Designing an antibody Fv against a Paenibacillus HPr family phosphocarrier protein

The target, an HPr family phosphocarrier protein: MRVHEFAVKEQLSREQLVHISTEASRFSSTITITYSIGESEHRIDVKSLLGMMLMIVVPGSTIRMTAAGEDDLEALEYLIPMLEGSGQYLTTD

The starting Fv, numbered sequentially along each chain: VH: QVQLVQSGAEVKKPGASVKVSCKASGYTFEYSDFSWVRQAPGQGIEWMGWIEGDGGDTNYAQKVQGRVTMTTDRSTSTAYMDLRSLRSDDTAVYYCARSGYDEGKSVSEYSPGAVWGQGTTVTVSS VL: DVVMTQSPLSLPVTLGQPASISCRSSQSLLRRHGRIYLNWFQQRPGQSPRRLIYKGSIRASGVPDRFSGSGSGTDFTLKISRVEAEDVGFYYCMQSLGKTYTFGGGTKVEIK

Here is the predicted structure of the unmutated complex.
């Protein structure tokens, strides 16, 4: 099992979510995203287009991606760039 | 700053066990994989196995399969390597190493050996 | 397990001159989408290893640009464009393909 935590892109279009879900389905590993809003924990199957489209993530929020299976590291390394906020850093006032 | 601090040197007799600790600081422990390697005097580096810091999944080298147990303790941010049934050819410096990625880079650049412990000398002699 | 073979075993070099270390794997380390699971480590005398190169050619943070990694498939090279005195020590390649890892036998770099 491989787990990475990262900040999500500021904007993810419907087309991007379809692409991510489609590419995730090419891997044999189970692939999930977890995130919290307040006290609620949300868990999404990345291979489920419906699950991905229901994802409620504030731009720049941290999510946790988990992959488990034979190709888990390859899956994470391939999919994370599609979700990760490039160059995203916390700025001070 | 990420640091790995290992337990002190050990002298053991054949047939005993040794448990080496590797304490991590400066980051969240559960998102890291830890490798254990060893280096016998005057020899190269031998990979022993790795453990996932979050789920505790392990992968061991065939050479030590059945004699090694790797564990983690999230509450203390510490990884452990327990080597049993020690022999004189287990005399080596034991290192822990953390996988990781460089600051400001994508987490998809995650790769083994980003940070290393200082090493723990284990001497096995009669 | 994947067997890693390094050459040469010993590499005496002149300061300021280039150096090249070869690493060969028993199976391809090139995976889907162009990813290469080959790493290079430096171990200076009396010190822990440190990462130099990962993913075949990506220089780790803080590593001087005189170090470069190249190669694909089963043949890999670590180059030092201009050897400095601080580069003395041992160099190891390591494959990280799949769930098990393997080091090469090491190469000793020394100033002649």

All structures and binding effects here are computer predictions, not measurements.

1. Heavy Y31->F and D33->W together were predicted to weaken binding, and no reliable pose emerged. Y31 had rested against target V3, E5 and R64 and hydrogen-bonded to E5, while D33 formed a salt bridge with target R2. The swaps removed a hydroxyl and a charge, and either loss could have mattered. The starting design remained the parent.

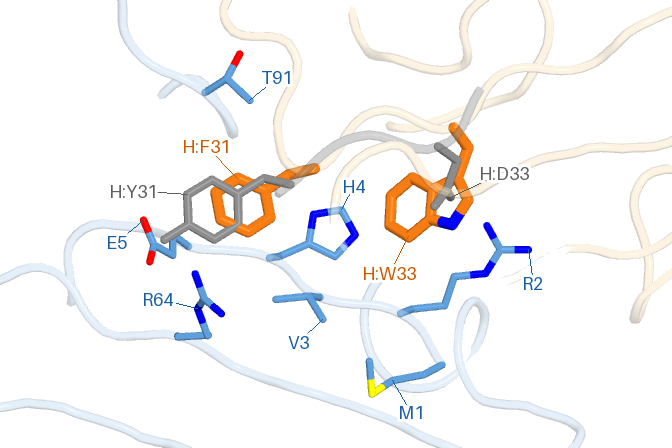
Heavy Y31->F and D33->W near target R2, V3, E5 and R64, with old side chains gray, new ones orange and target residues blue. Throughout, dashed lines are the polar contacts of just the one model drawn; some don't hold up in repeat predictions, and the text doesn't count them.

2. Heavy V107->G left predicted binding about level and was not kept. Glycine gave up valine's packing against target F6 and I80 but retained the backbone hydrogen bond to E84. Among other rearrangements, heavy Y101 settled against target H4 and I80, perhaps compensating.

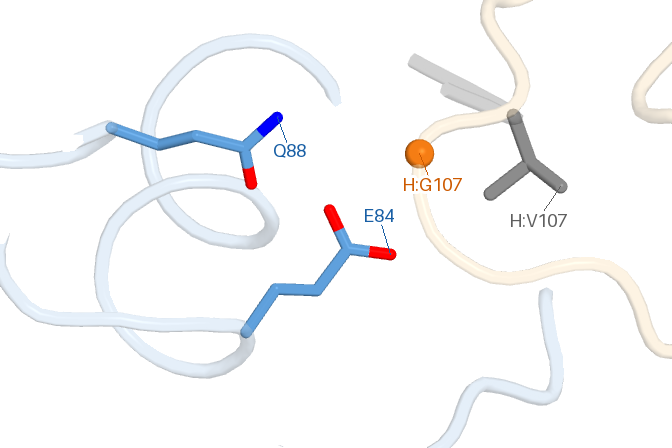
Heavy V107->G near target E84 and Q88, with the old binder overlaid on the new pose.

3. Pairing heavy E52->L with Y110->F was predicted to strengthen binding. L52 only grazed target M1, which glutamate had packed against, and F110 preserved the contact with target H4. Elsewhere, heavy Y31 replaced heavy D54 as the polar partner of target R64, and light K99 no longer sat near the like-charged target R2. The contacts did not single out either swap. This became the parent.

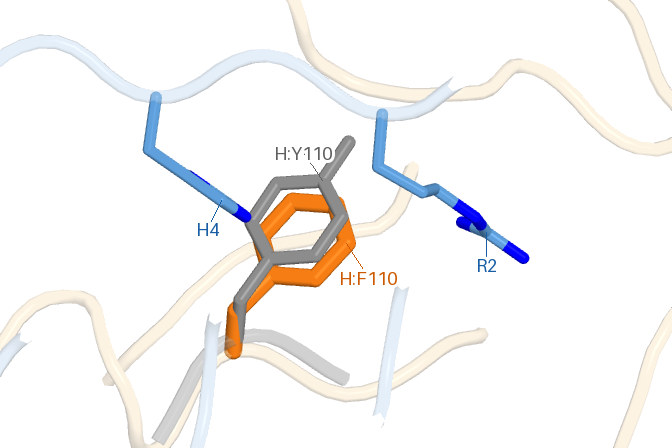
Heavy Y110->F beside target R2 and H4.

4. With heavy S106->Y and light H33->F, predicted binding hardly changed. Y106 traded serine's hydrogen bond to target E84 for packing and a backbone hydrogen bond at G87. F33 kept histidine's contact with target Y78 and added R26 and F27. The pose shifted and heavy Y31 lost its hold on target V3 and R64, so gains and losses may have cancelled. The parent stayed.

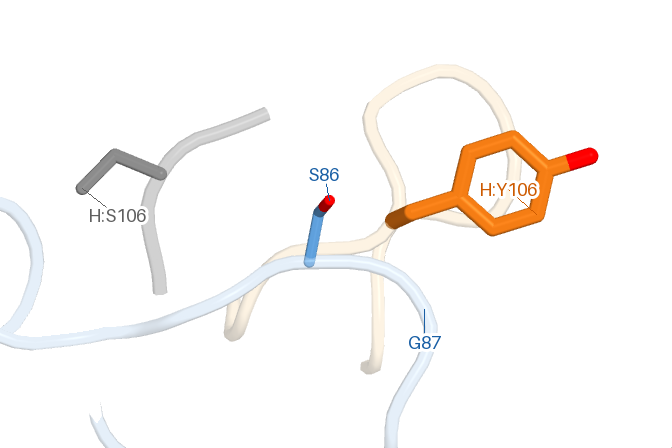
Heavy S106->Y near target S86 and G87, with the old binder overlaid on the new pose.

5. Heavy P112->Y was predicted to strengthen binding. Proline had made no lasting contact, whereas tyrosine packed against target L73 and hydrogen-bonded to E77. A ring tipped with a hydroxyl plausibly suits this mixed hydrophobic and acidic patch. The pose also shifted, bringing heavy D33 and L52 against target R2 and heavy Y101 against H4. The variant took over as parent.

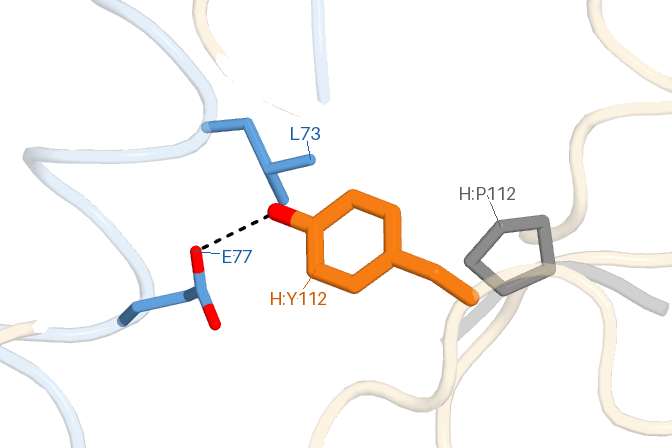
Heavy P112->Y beside target L73 and E77.

6. Heavy Y101->E plus Y112->S was predicted to weaken binding sharply. The tyrosines had engaged target H4, L73 and E77, but neither replacement held a steady contact, and the Fv adopted a different pose. Losing two rings probably removed much of the packing, and glutamate may also have been unwelcome near an acidic surface. Both swaps were dropped.

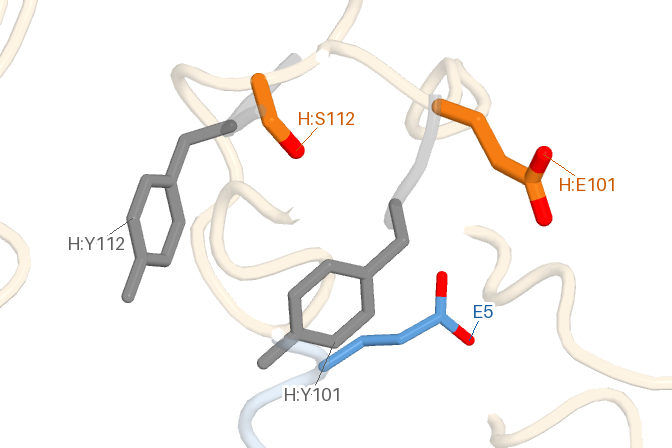
Heavy Y101->E and Y112->S with target E5, with the old binder overlaid on the new pose.

7. Light Y37->F and K99->L were predicted to weaken binding greatly, leaving the pose uncertain. Y37 had hydrogen-bonded to target E77. K99 had formed a salt bridge with target D72, packed against E70 and hydrogen-bonded to the G69 backbone. Hydrophobic side chains cannot supply those polar bonds, a likely reason the pair fared poorly. Neither was kept.

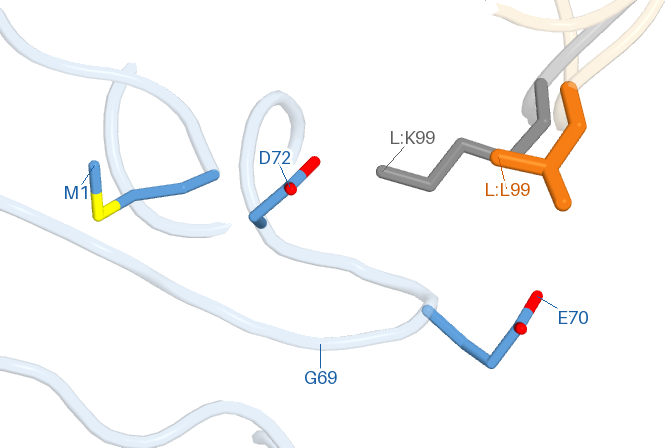
Light K99->L near target G69, E70 and D72, with the variant overlaid on the parent's pose.

8. Combining heavy S108->P with Y112->R was predicted to weaken binding severely, with no dependable pose. S108 had hydrogen-bonded to target H4 and E84, reaching E84 through its backbone too. Proline has neither a hydroxyl nor a backbone NH. Arginine could in principle pair with target E77, but might not reproduce tyrosine's fit against L73. The parent was unchanged.

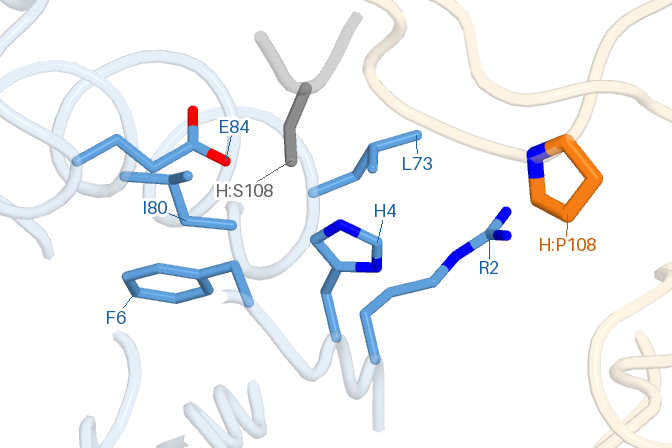
Heavy S108->P near target H4, I80 and E84, with the variant overlaid on the parent's pose.

9. Heavy Y31->L with light L97->M was predicted to weaken binding substantially and was discarded. L31 still packed against target V3 and E5 and added H4, but lost tyrosine's hydrogen bonds to E5 and R64. Neither residue at light 97 steadily touched the target. The missing hydroxyl is a plausible cause, consistent with variant 1, though it was never removed alone.

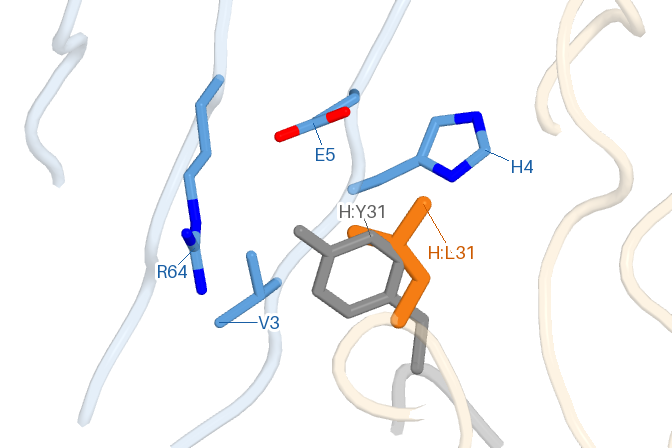
Heavy Y31->L beside target V3, H4, E5 and R64.

10. Heavy S106->G and light K55->R were predicted to strengthen binding. By now S106 only brushed target E84, whereas G106 made a backbone hydrogen bond to target K9. Heavy Y101 also gained packing against target I80. Glycine's flexibility may have helped the loop settle, although an indirect effect from light 55, where neither residue made steady contact, cannot be excluded. Both swaps entered the parent.

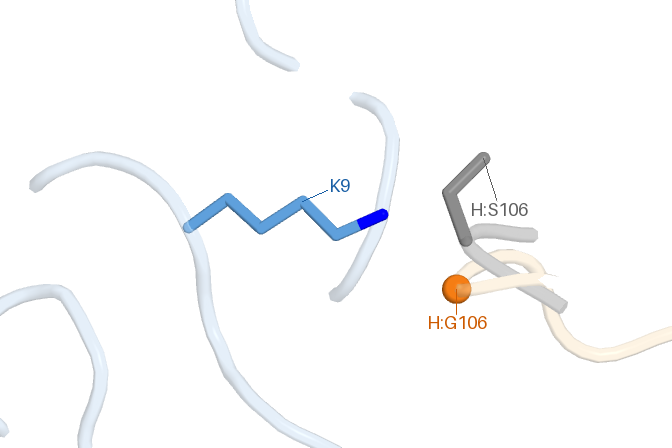
Heavy S106->G beside target K9.

11. Swapping heavy Y101->L and F110->L was predicted to weaken binding heavily, and the complex could not be placed with confidence. Y101 had lain against target H4 and I80, and F110 now lay against L73 and E77. Leucine is hydrophobic but lacks a broad, flat face, suggesting that shape mattered at one or both sites. The parent was retained.

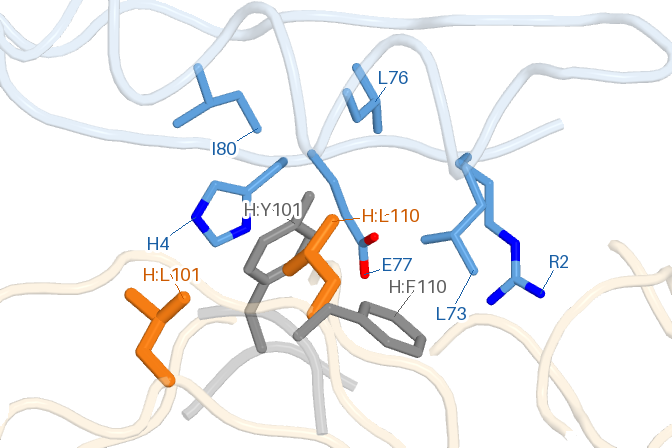
Heavy Y101->L and F110->L near target H4, L73, E77 and I80.

12. Heavy Y101->S alone was predicted to weaken binding drastically, again without a trustworthy pose. Serine has a hydroxyl but is probably far too short to span target H4 and I80. Together with the glutamate and leucine variants, this pointed to a need for the aromatic ring. Y101 stayed.

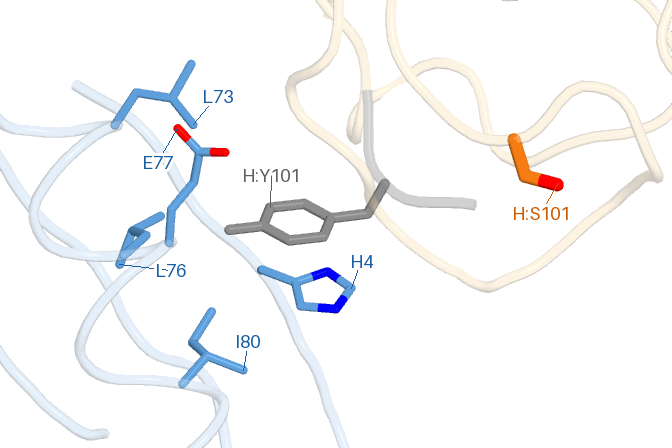
Heavy Y101->S near target H4, L76 and I80, with the variant overlaid on the parent's pose.

13. Heavy S108->L was predicted to weaken binding by a wide margin. Leucine packed against target I80 but surrendered serine's hydrogen bonds to H4 and E84. The pose shifted, and light K99 lost its contacts with target G69 and E70. A small hydrogen-bonding residue appeared to suit this spot better than hydrophobic bulk, so serine remained.

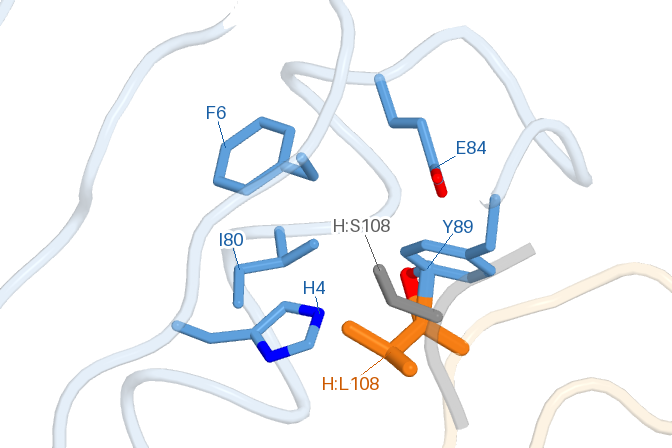
Heavy S108->L among target H4, F6, I80 and E84.

14. For heavy L52->G, the prediction was much weaker binding, and the swap was dropped. Leucine had packed against target R2, while glycine made no stable contact. Heavy D33 also stopped packing on R2, and light K99 ended up near that arginine's positive charge. Leucine may therefore help hold R2 in a favorable position.

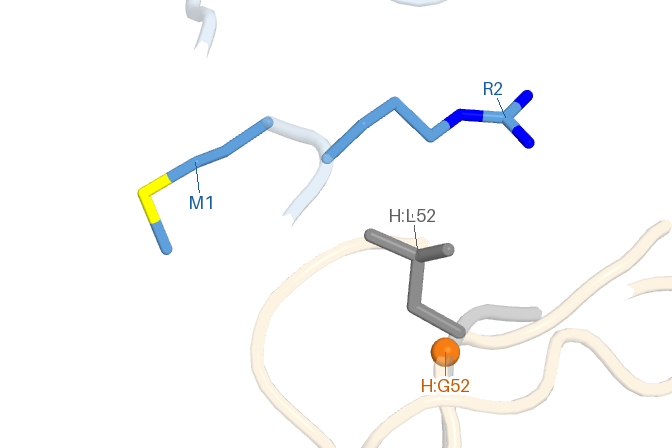
Heavy L52->G beside target M1 and R2.

15. Light R31->N with R35->K was predicted to weaken binding. R31 had packed against target E74 and formed a salt bridge with it, which asparagine reduced to a hydrogen bond. R35 had held target E77 through packing, a salt bridge and a hydrogen bond to its backbone, but lysine scarcely reached it. A new salt bridge from light R55 to E77 apparently did not make up the difference. The parent stood.

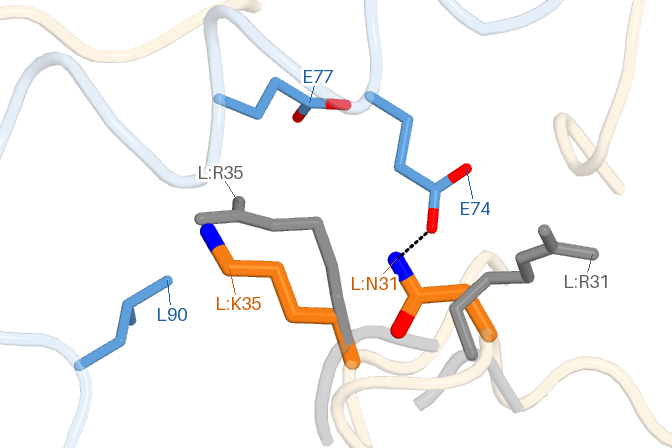
Light R31->N and R35->K near target E74 and E77.

16. Heavy Y112->L and light R32->K were predicted to weaken binding strongly, and no convincing pose was found. Y112 had packed against target L73 and E77 and hydrogen-bonded to E77, a bond leucine cannot make. R32 had hydrogen-bonded to the target R26 backbone, which the shorter lysine might miss. Either swap could have been responsible, and neither was kept.

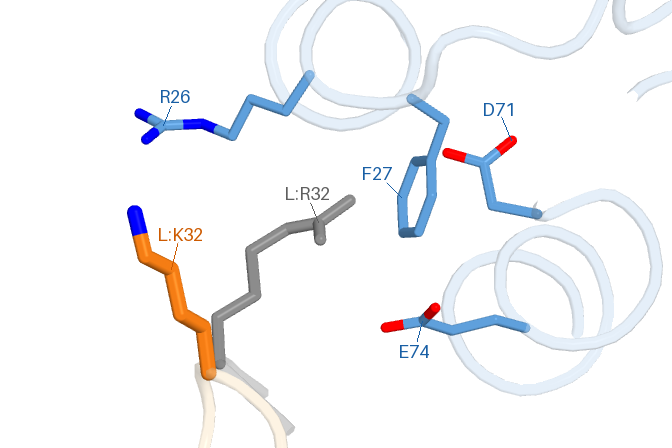
Light R32->K near target R26, F27, D71 and E74, with the variant overlaid on the parent's pose.

The best design was variant 10, carrying heavy E52->L, S106->G, Y110->F and P112->Y plus light K55->R. It had a confidently modelled interface and was predicted to bind far better than the starting Fv.

Its sequence: VH: QVQLVQSGAEVKKPGASVKVSCKASGYTFEYSDFSWVRQAPGQGIEWMGWILGDGGDTNYAQKVQGRVTMTTDRSTSTAYMDLRSLRSDDTAVYYCARSGYDEGKGVSEFSYGAVWGQGTTVTVSS VL: DVVMTQSPLSLPVTLGQPASISCRSSQSLLRRHGRIYLNWFQQRPGQSPRRLIYRGSIRASGVPDRFSGSGSGTDFTLKISRVEAEDVGFYYCMQSLGKTYTFGGGTKVEIK

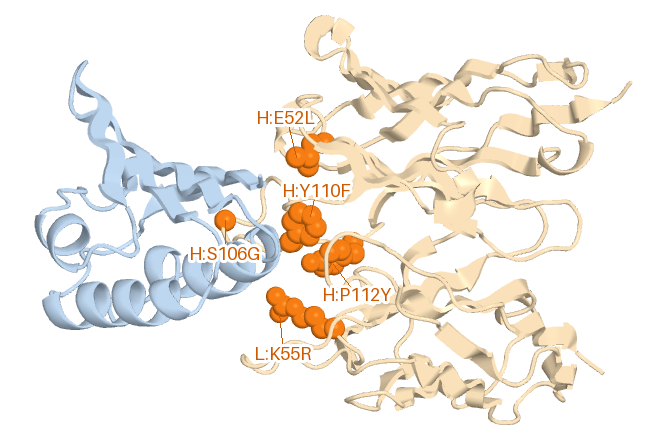
The final complex, with the target pale blue, the binder pale orange and side chains that differ from the start as orange spheres.

For this target, the predictions favor aromatic rings at the center of the interface: heavy Y101 against target H4 and I80, and heavy F110 and Y112 against L73 and E77, with Y112 also offering a hydrogen bond. Nearby, they favor a small polar heavy S108 for target H4 and E84, and accommodate glycine at heavy 106. Along the target's first strand, heavy L52 and the acidic D33 suit R2, and heavy Y31 suits V3 and E5.

On the light chain, the predictions favor positive charges and hydrogen-bond donors facing the target's acidic residues: R31 for E74, R35 and Y37 for E77, and K99 for D72. The evidence for these came from paired swaps, so their individual weights are uncertain.

The predictions argue against shrinking the central rings, stripping the side chain from heavy 52, shortening the light-chain arginines, or trading polar contacts for purely hydrophobic ones, especially at heavy 108.